A protein surface that mixes hydrophobic side chains, exposed backbone and charges of both signs poses a demanding chemical problem: a binder must cover the nonpolar groups while giving new partners to the polar groups it takes away from water. The surface here belongs to a bacterial signal transduction histidine kinase-like protein, possibly a single domain of it.

Target sequence: METCPWVVNPHHAAARSRRPRILAADDDPDMRHILLAWLSPRHEIHVLADGEALLDAATEELPDLAIVDVHMPGADGWRVLSELRLRAGPRRMRVLILSGSVDDLEFLAHEDSGADGFLMKPVTRETLLRHVDSLLS

Starting binder sequence: MSKKEIREELKREMKEMREQFREQIKRLERLIKKAGKSKGGNGKKLRLFAKMLENVKEQEEEFLKEMKEEIKKV

Co-folded model of the target and the binder:
């Protein structure tokens, strides 16, 4: 079974040399500060105050992971997620949803949202880092 | 504020947040039960809700651990 020239070697894809790129959007400035402080040691992170800014940044360069608060003023977080999936197309991008309410989960289950993970607020540093690492692996 | 008063305040906050996590867990359990009664078409929904329930339970556990350590530091 020799390797085919068209077969992607997943071992090479997983051995990236650059820091993973994360875009995060949350309208709470305390949450933005926390995300930046916790994720910046090991990631290229950009933290934005709203969904339109997140979409603009993703259009310039698609992230490896998007962290989206579904309750943001100006742009519905669910619409932001849908638009991100459309712009990503076949490219690999993971999405983590942050929410203060499980009511948001029922919407997620009724739509093929493309979210890859979900965390309730409040989050701890250890929990966030573990889930981020899992999604980026 | 005394160390005793700070500890009691932290314990109250821990209890309140634990109650919030437990209420979210109960709501997720109800969603899982409701989805399980739907015939055939809810396998993806069930897996999503079960994964989310596991995540919320882990979050509660980590939160309680962190709060107990903060109380010890006082």
């Amino acid at each position: 079974m020799e390797t085919c020239p068209w077969v992607v070697n997943p071992h090479h894809a997983a051995a990236r040399s650059r820091r993973p790129r994360i875009l995060a959007a949350d309208d709470d400035p305390d949450m933005r500060h926390i995300l930046l402080a916790w994720l910046s040691p090991r990631h290229e992170i950009h933290v934005l105050a709203d969904g339109e800014a997140l979409l603009d940044a993703a259009t310039e360069e698609l992230p490896d992971l998007a962290i989206v608060d579904v309750h943001m003023p100006g742009a519905d977080g669910w619409r932001v997620l849908s638009e991100l999936r459309l712009r990503a197309g076949p490219r690999r991008m993971r999405v983590l949803i942050l929410s203060g309410s499980v009511d948001d989960l029922e919407f997620l289950a009724h739509e093929d949202s493309g979210a890859d993970g979900f965390l309730m607020k409040p989050v701890t540093r250890e929990t966030l880092l573990r889930h981020v690492d899992s999604l980026l692996s | 504020m005394s160390k005793k008063e700070i500890r009691e305040e932290l314990k109250r906050e821990m209890k309140e947040m634990r109650e919030q996590f437990r209420e979210q867990i109960k709501r997720l359990e109800r969603l899982i039960k409701k989805a399980g009664k739907s015939k055939g078409g809810n396998g993806k929904k069930l897996r999503l809700f079960a994964k989310m329930l596991e995540n919320v339970k882990e979050q509660e556990e980590e939160f309680l651990k962190e709060m107990k350590e903060e109380i010890k530091k006082v």

The 74-residue minibinder has two helices and begins with no reliably predicted placement on the target. All structures and binding outcomes here are computational estimates, and none has been measured.

## Mutant 1

The binder bearing N42D, K44R and F49Y is predicted to perform like the starting design, which stays the best so far. These helix 2 replacements add an acid, exchange one base for another and give an aromatic ring a hydroxyl, without establishing a definite binding position.

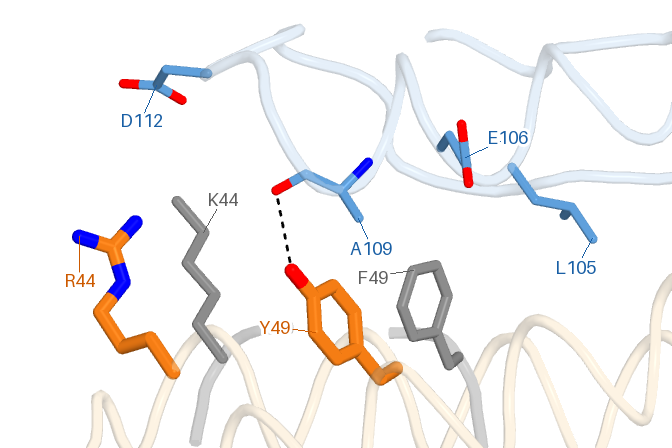
Binder replacements F49Y and K44R appear with target Leu105, Glu106, Ala109 and Asp112, with old side chains gray, new ones orange and target residues blue. Only one of the repeated predictions is pictured each time, with dashes for its possible hydrogen bonds; the text goes by what most predictions agree on, which may be fewer bonds.

## Mutant 2

With R27Q, R47A and F49Y, the binder is likely on par with the starting design. Each helix loses a positive charge, but the placement remains uncertain and nothing is carried forward.

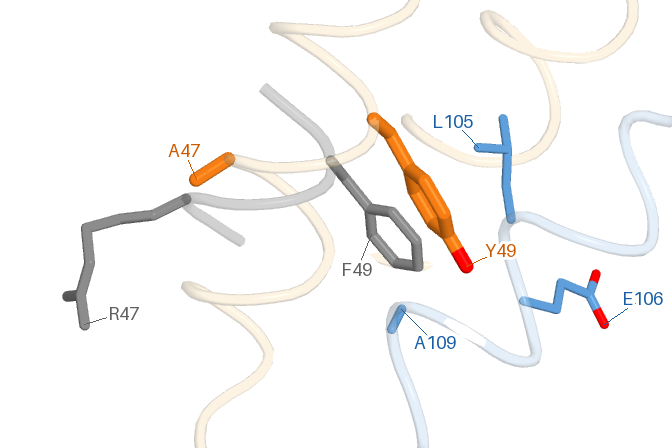
Binder replacements F49Y and R47A appear with target Leu105, Glu106 and Ala109.

## Mutant 3

The sequence containing F21W, R27E and F49W is modelled to bind about as tightly as the start. A tryptophan on each helix and a charge reversal on helix 1 yield no dependable interface, and the start is retained.

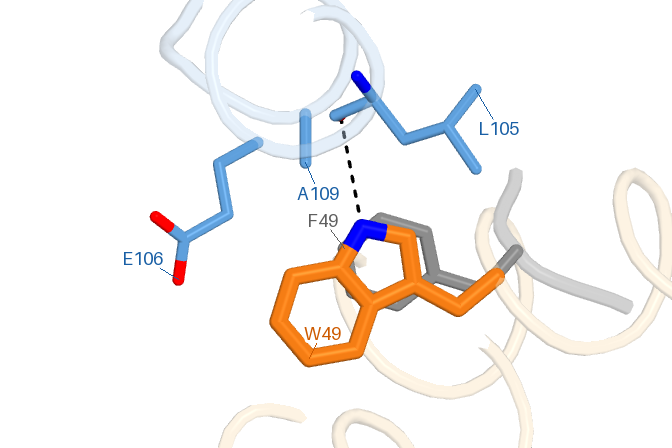
Binder replacement F49W is shown with target Leu105, Glu106 and Ala109.

## Mutant 4

Introduced into helix 1, F21I, R27Y and L31Y leave the predicted affinity roughly unchanged. Removing one aromatic ring and adding others farther along the helix does not settle where the binder sits, so the start stays.

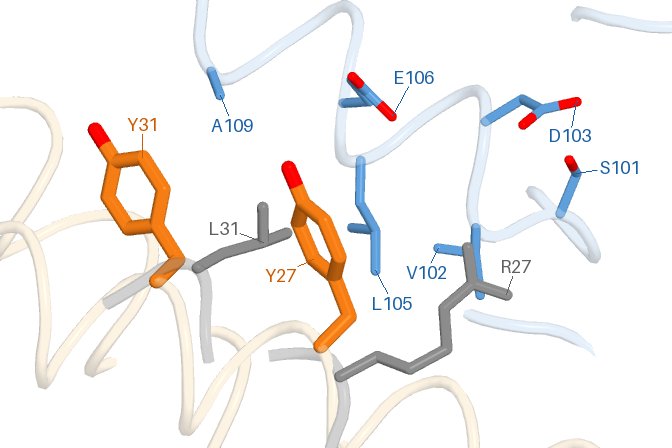
Binder replacements R27Y and L31Y appear with target Ser101, Val102, Asp103, Leu105, Glu106 and Ala109.

## Mutant 5

The binder bearing K34Y on helix 1 and Q59E and E66T on helix 2 is predicted to underperform the start and is dropped. It loses a base and relocates an acid, but neither design is placed well enough for contacts to explain the decline.

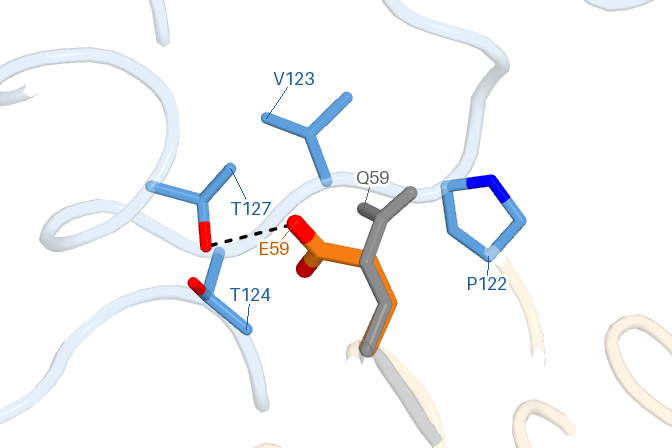
Binder replacement Q59E appears with target Pro122, Val123, Thr124 and Thr127, the old binder overlaid on the new pose.

## Mutant 6

L28Y and E66S likely make a poorer binder than the start, and neither is kept. Helix 1 gains a bulky phenol and helix 2 loses an acid; without trustworthy contacts, the cause stays open.

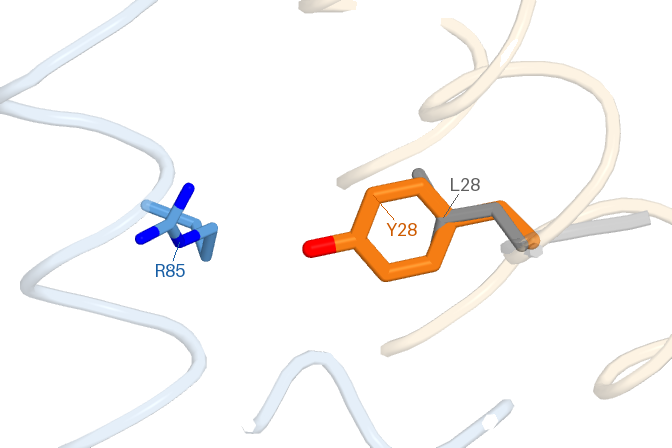
Binder replacement L28Y appears with target Arg85, the old binder overlaid on the new pose.

## Mutant 7

The sequence containing L28F, Q59V and E62H is computed to bind more loosely than the start and is set aside. Helix 1 gains a ring, while helix 2 gives up an amide and a carboxylate. The geometry is too uncertain to say which matters.

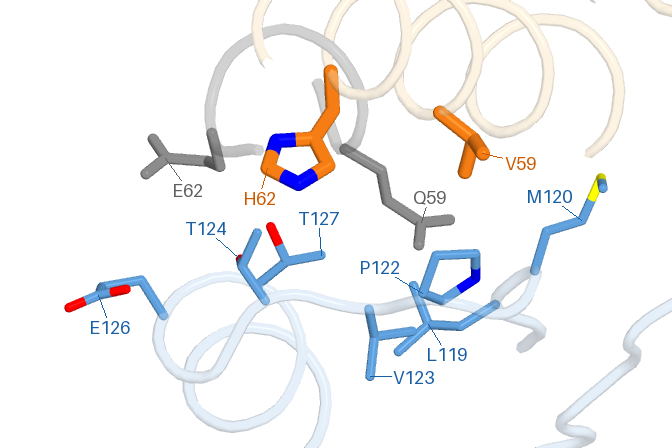
Binder replacements Q59V and E62H appear with target Leu119, Met120, Pro122, Val123, Thr124, Glu126 and Thr127.

## Mutant 8

Together, L31E, K45H and Q59M compromise the predicted affinity, so the start remains the best design so far. A hydrophobic position on helix 1 becomes charged, and helix 2 loses a lysine and an amide, again with no reliable interface to interpret.

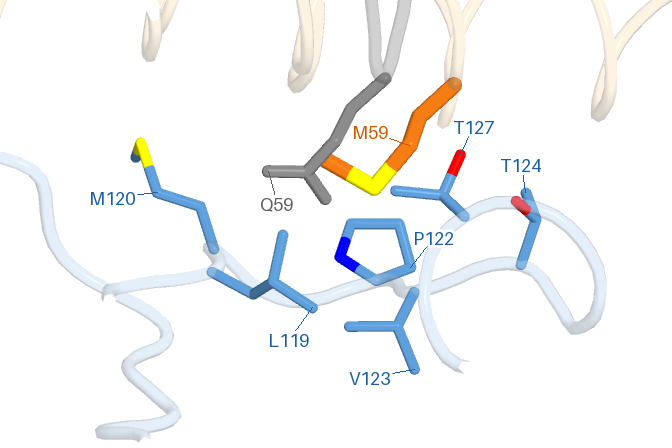
Binder replacement Q59M is shown with target Leu119, Met120, Pro122, Val123, Thr124 and Thr127.

## Mutant 9

The binder bearing R27H, L28F and K44R falls behind the start in the predictions and is discarded. Its placement is unresolved. Every mutant with an aromatic ring at binder position 28 has declined, which may mean that this helix 1 position tolerates bulk poorly, although other replacements always accompany it.

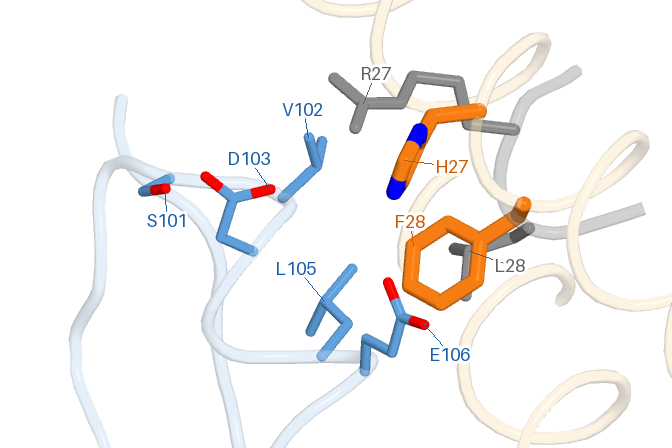
Binder replacements R27H and L28F appear with target Ser101, Val102, Asp103, Leu105 and Glu106.

## Mutant 10

R27E, M52T and L64V likely make a far better binder than the start, and this becomes the best design so far. The complex now has a well-defined arrangement. On helix 1, Glu27 rests against target Val102, presumably through its methylene groups. On helix 2, Thr52 meets target Leu105 and Phe118, while Val64 makes no consistent contact with the target.

The short threonine may let the helix approach this hydrophobic patch more closely than methionine does. No replacement is isolated, however, and R27E brings no evident gain in the different company of mutant 3.

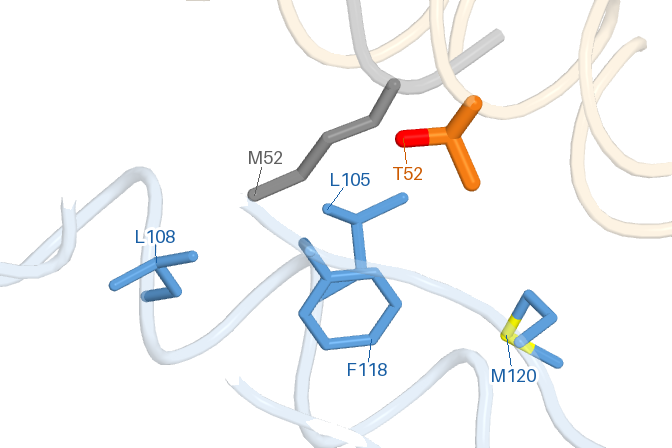
Binder replacement M52T is shown with target Leu105, Leu108, Phe118 and Met120.

## Mutant 11

The sequence containing Q59Y and E62H is predicted to bind far more loosely than mutant 10 and is rejected. Before the change, binder Gln59 on helix 2 hydrogen-bonds to the backbone of target Met120, Pro122 and Thr124 and lies against Val123, Thr124 and Thr127. Binder Glu62, a turn away, hydrogen-bonds to target Thr124 and Thr127 and forms a salt bridge with Arg130.

Afterwards the binder has no settled position. A glutamine amide can both donate and accept hydrogen bonds, which suits exposed backbone, and the new rings probably cannot reproduce the geometry of this polar network.

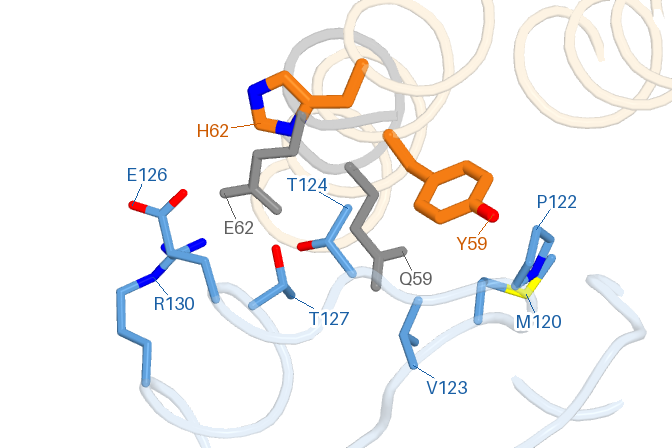
Binder replacements Q59Y and E62H appear with target Met120, Pro122, Val123, Thr124, Glu126, Thr127 and Arg130.

## Mutant 12

Introduced into helix 2, K45V, K51Q and E62K reduce the computed affinity, and mutant 10 stands. Val45 preserves the contact with target Ala109, and Gln51 loses only a marginal one with target His131.

Binder Glu62 sits near the like-charged target Glu126, and Lys62 turns that repulsion into a salt bridge. However, it forfeits the bonds to target Thr124, Thr127 and Arg130. Binder Gln59 also loses its hydrogen bond to target Met120, and binder Asn55 its contact with target Leu119. The new ion pair seems a poor exchange for the wider network.

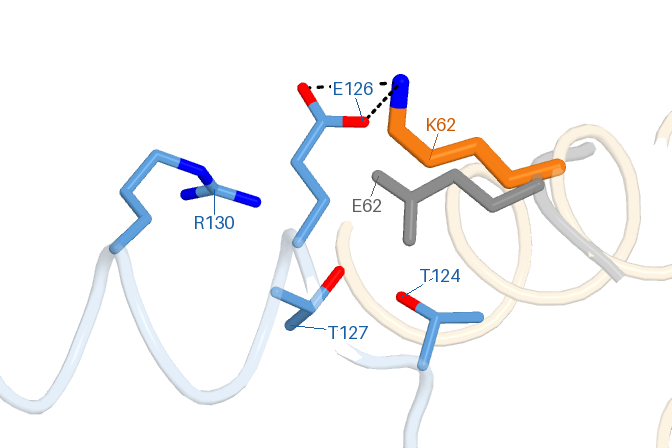
Binder replacement E62K is shown with target Thr124, Glu126, Thr127 and Arg130.

## Mutant 13

The binder bearing L48H, E62Y and F63A is predicted to underperform mutant 10 by a wide margin and is dropped. On helix 2 of mutant 10, Leu48 covers target Leu105, Leu108 and Ala109, whereas Phe63 only grazes target Thr124. The new mutant cannot be placed reliably. A polar histidine on that nonpolar patch and the loss of the Glu62 carboxylate are both plausible causes.

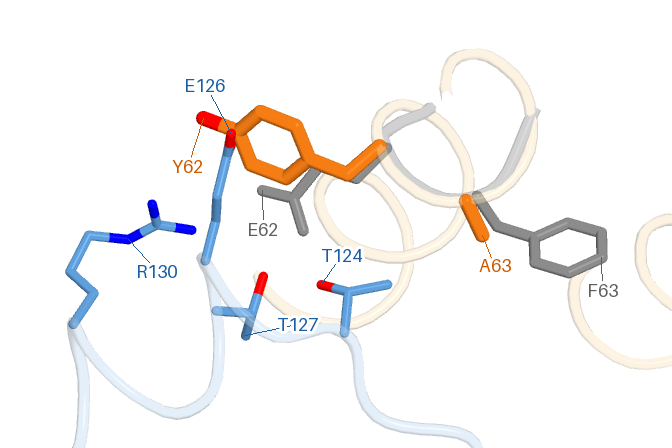
Binder replacements E62Y and F63A appear with target Thr124, Glu126, Thr127 and Arg130, the mutant overlaid on the earlier design's pose.

## Mutant 14

With L48V, F49W and Q59H, the binder is likely far poorer than mutant 10, which is retained. These helix 2 replacements alter Leu48 on the hydrophobic patch, Phe49 against target Leu105, Glu106 and Ala109, and Gln59 at the target backbone, and the defined interface disappears. Valine may be too short, tryptophan too large or histidine unable to mimic the amide; their effects cannot be separated.

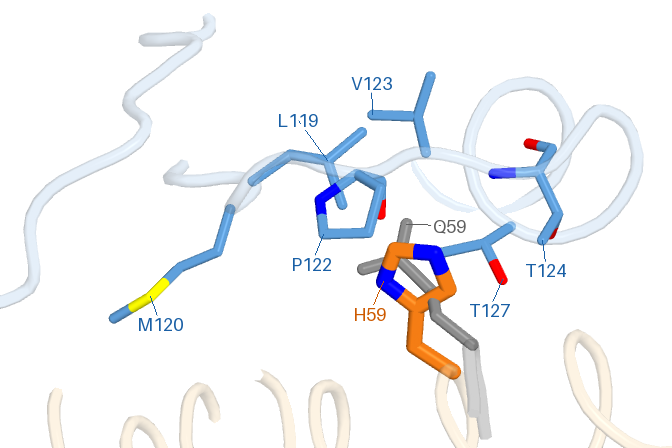
Binder replacement Q59H is shown with target Leu119, Met120, Pro122, Val123, Thr124 and Thr127.

## Mutant 15

The sequence containing F49Y and E58T is modelled to bind more tightly than mutant 10 and becomes the best design so far. On helix 2, Tyr49 stays against target Leu105 and Ala109 but loses Glu106. Thr58 gives up the salt bridge to target Arg130, only brushing that residue and Thr127, and binder Leu28 eases away from target Val102. These are mostly losses, so the contacts do not explain the gain.

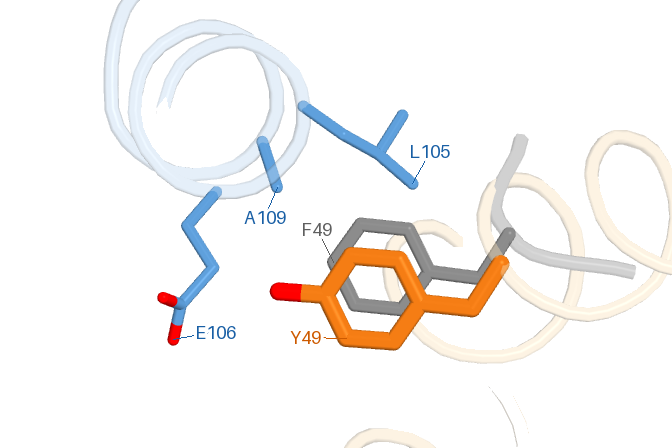
Binder replacement F49Y is shown with target Leu105, Glu106 and Ala109.

## Mutant 16

Introduced together, E27L, L28S and F63D severely compromise the predicted affinity relative to mutant 15, and none is kept. Beforehand, binder Glu27 lies against target Val102, while binder Leu28 skims target Val102 and Leu105 and binder Phe63 skims target Thr124. Afterwards no clear binding position remains. Since Leu28 and Phe63 touch the target so lightly, making them polar may instead disturb the packing between the binder's own helices.

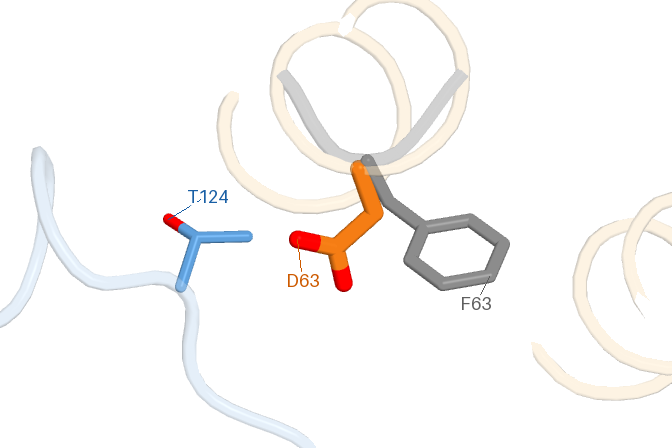
Binder replacement F63D appears with target Thr124, the mutant overlaid on the earlier design's pose.

## Mutant 17

The binder bearing K45A, N55A and T58D is predicted to outperform mutant 15, and all three helix 2 replacements are kept. Asp58 restores a salt bridge to target Arg130, using a shorter side chain than the original glutamate. Ala45 retains only a faint contact with target Ala109, and Ala55 gives up the asparagine's close contact with target Leu119 and its hydrogen bond to His131. The ion pair and alanine's preference for helices may outweigh those losses, though neither is tested alone.

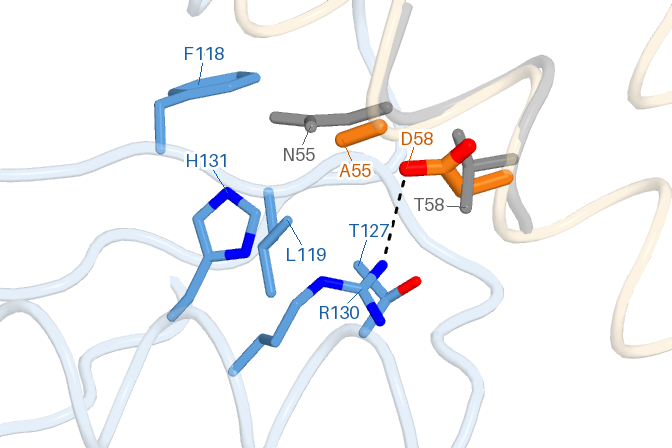
Binder replacements N55A and T58D appear with target Phe118, Leu119, Thr127, Arg130 and His131.

## What this target asks of a binder

Mutant 17 is the best design overall, with a confidently modelled interface and far better predicted binding than the start. Its net replacements are R27E, K45A, F49Y, M52T, N55A, E58D and L64V.

Final binder sequence: MSKKEIREELKREMKEMREQFREQIKELERLIKKAGKSKGGNGKALRLYAKTLEAVKDQEEEFVKEMKEEIKKV

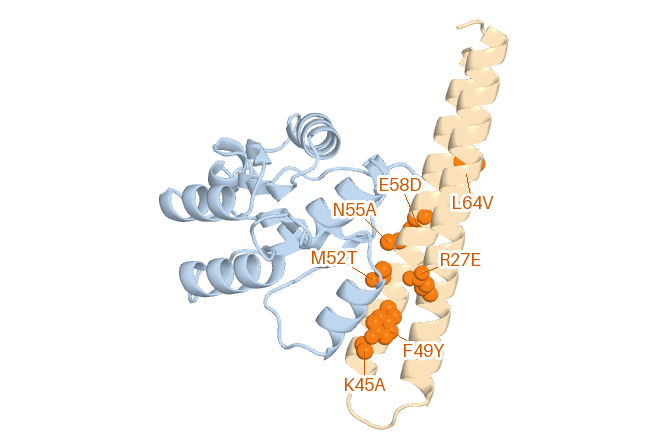
The whole final complex shows the target in pale blue and the binder in pale orange, with side chains that differ from the start as orange spheres.

The predictions favor a helix 2 that is largely nonpolar at one end of the interface and polar at the other. Binder Leu48, the ring of Tyr49 and the compact Thr52 cover target Leu105, Leu108, Ala109 and Phe118, and binder Val56 meets target Met120. Farther along, the favored groups are an amide at position 59 for the target backbone and acids at 58 and 62 for target Arg130, with Glu62 also bonding to target Thr124 and Thr127. The acid at 58 appears less essential, since mutant 15 improves without it.

Helix 1 completes the modelled interface. Its Met17 and Phe21 lie against target Pro122, and its Gln24 touches target Met120 and bonds to the Lys121 backbone. Its Glu27 and Leu31 meet target Val102, and its Lys34 pairs with target Glu106.

The predictions disfavor replacing binder Leu28, Leu48, Gln59, Glu62 or Phe63: every mutant that alters one of them fares worse, although always alongside other changes. In particular, they favor keeping the Glu62 network over reversing its charge to suit target Glu126.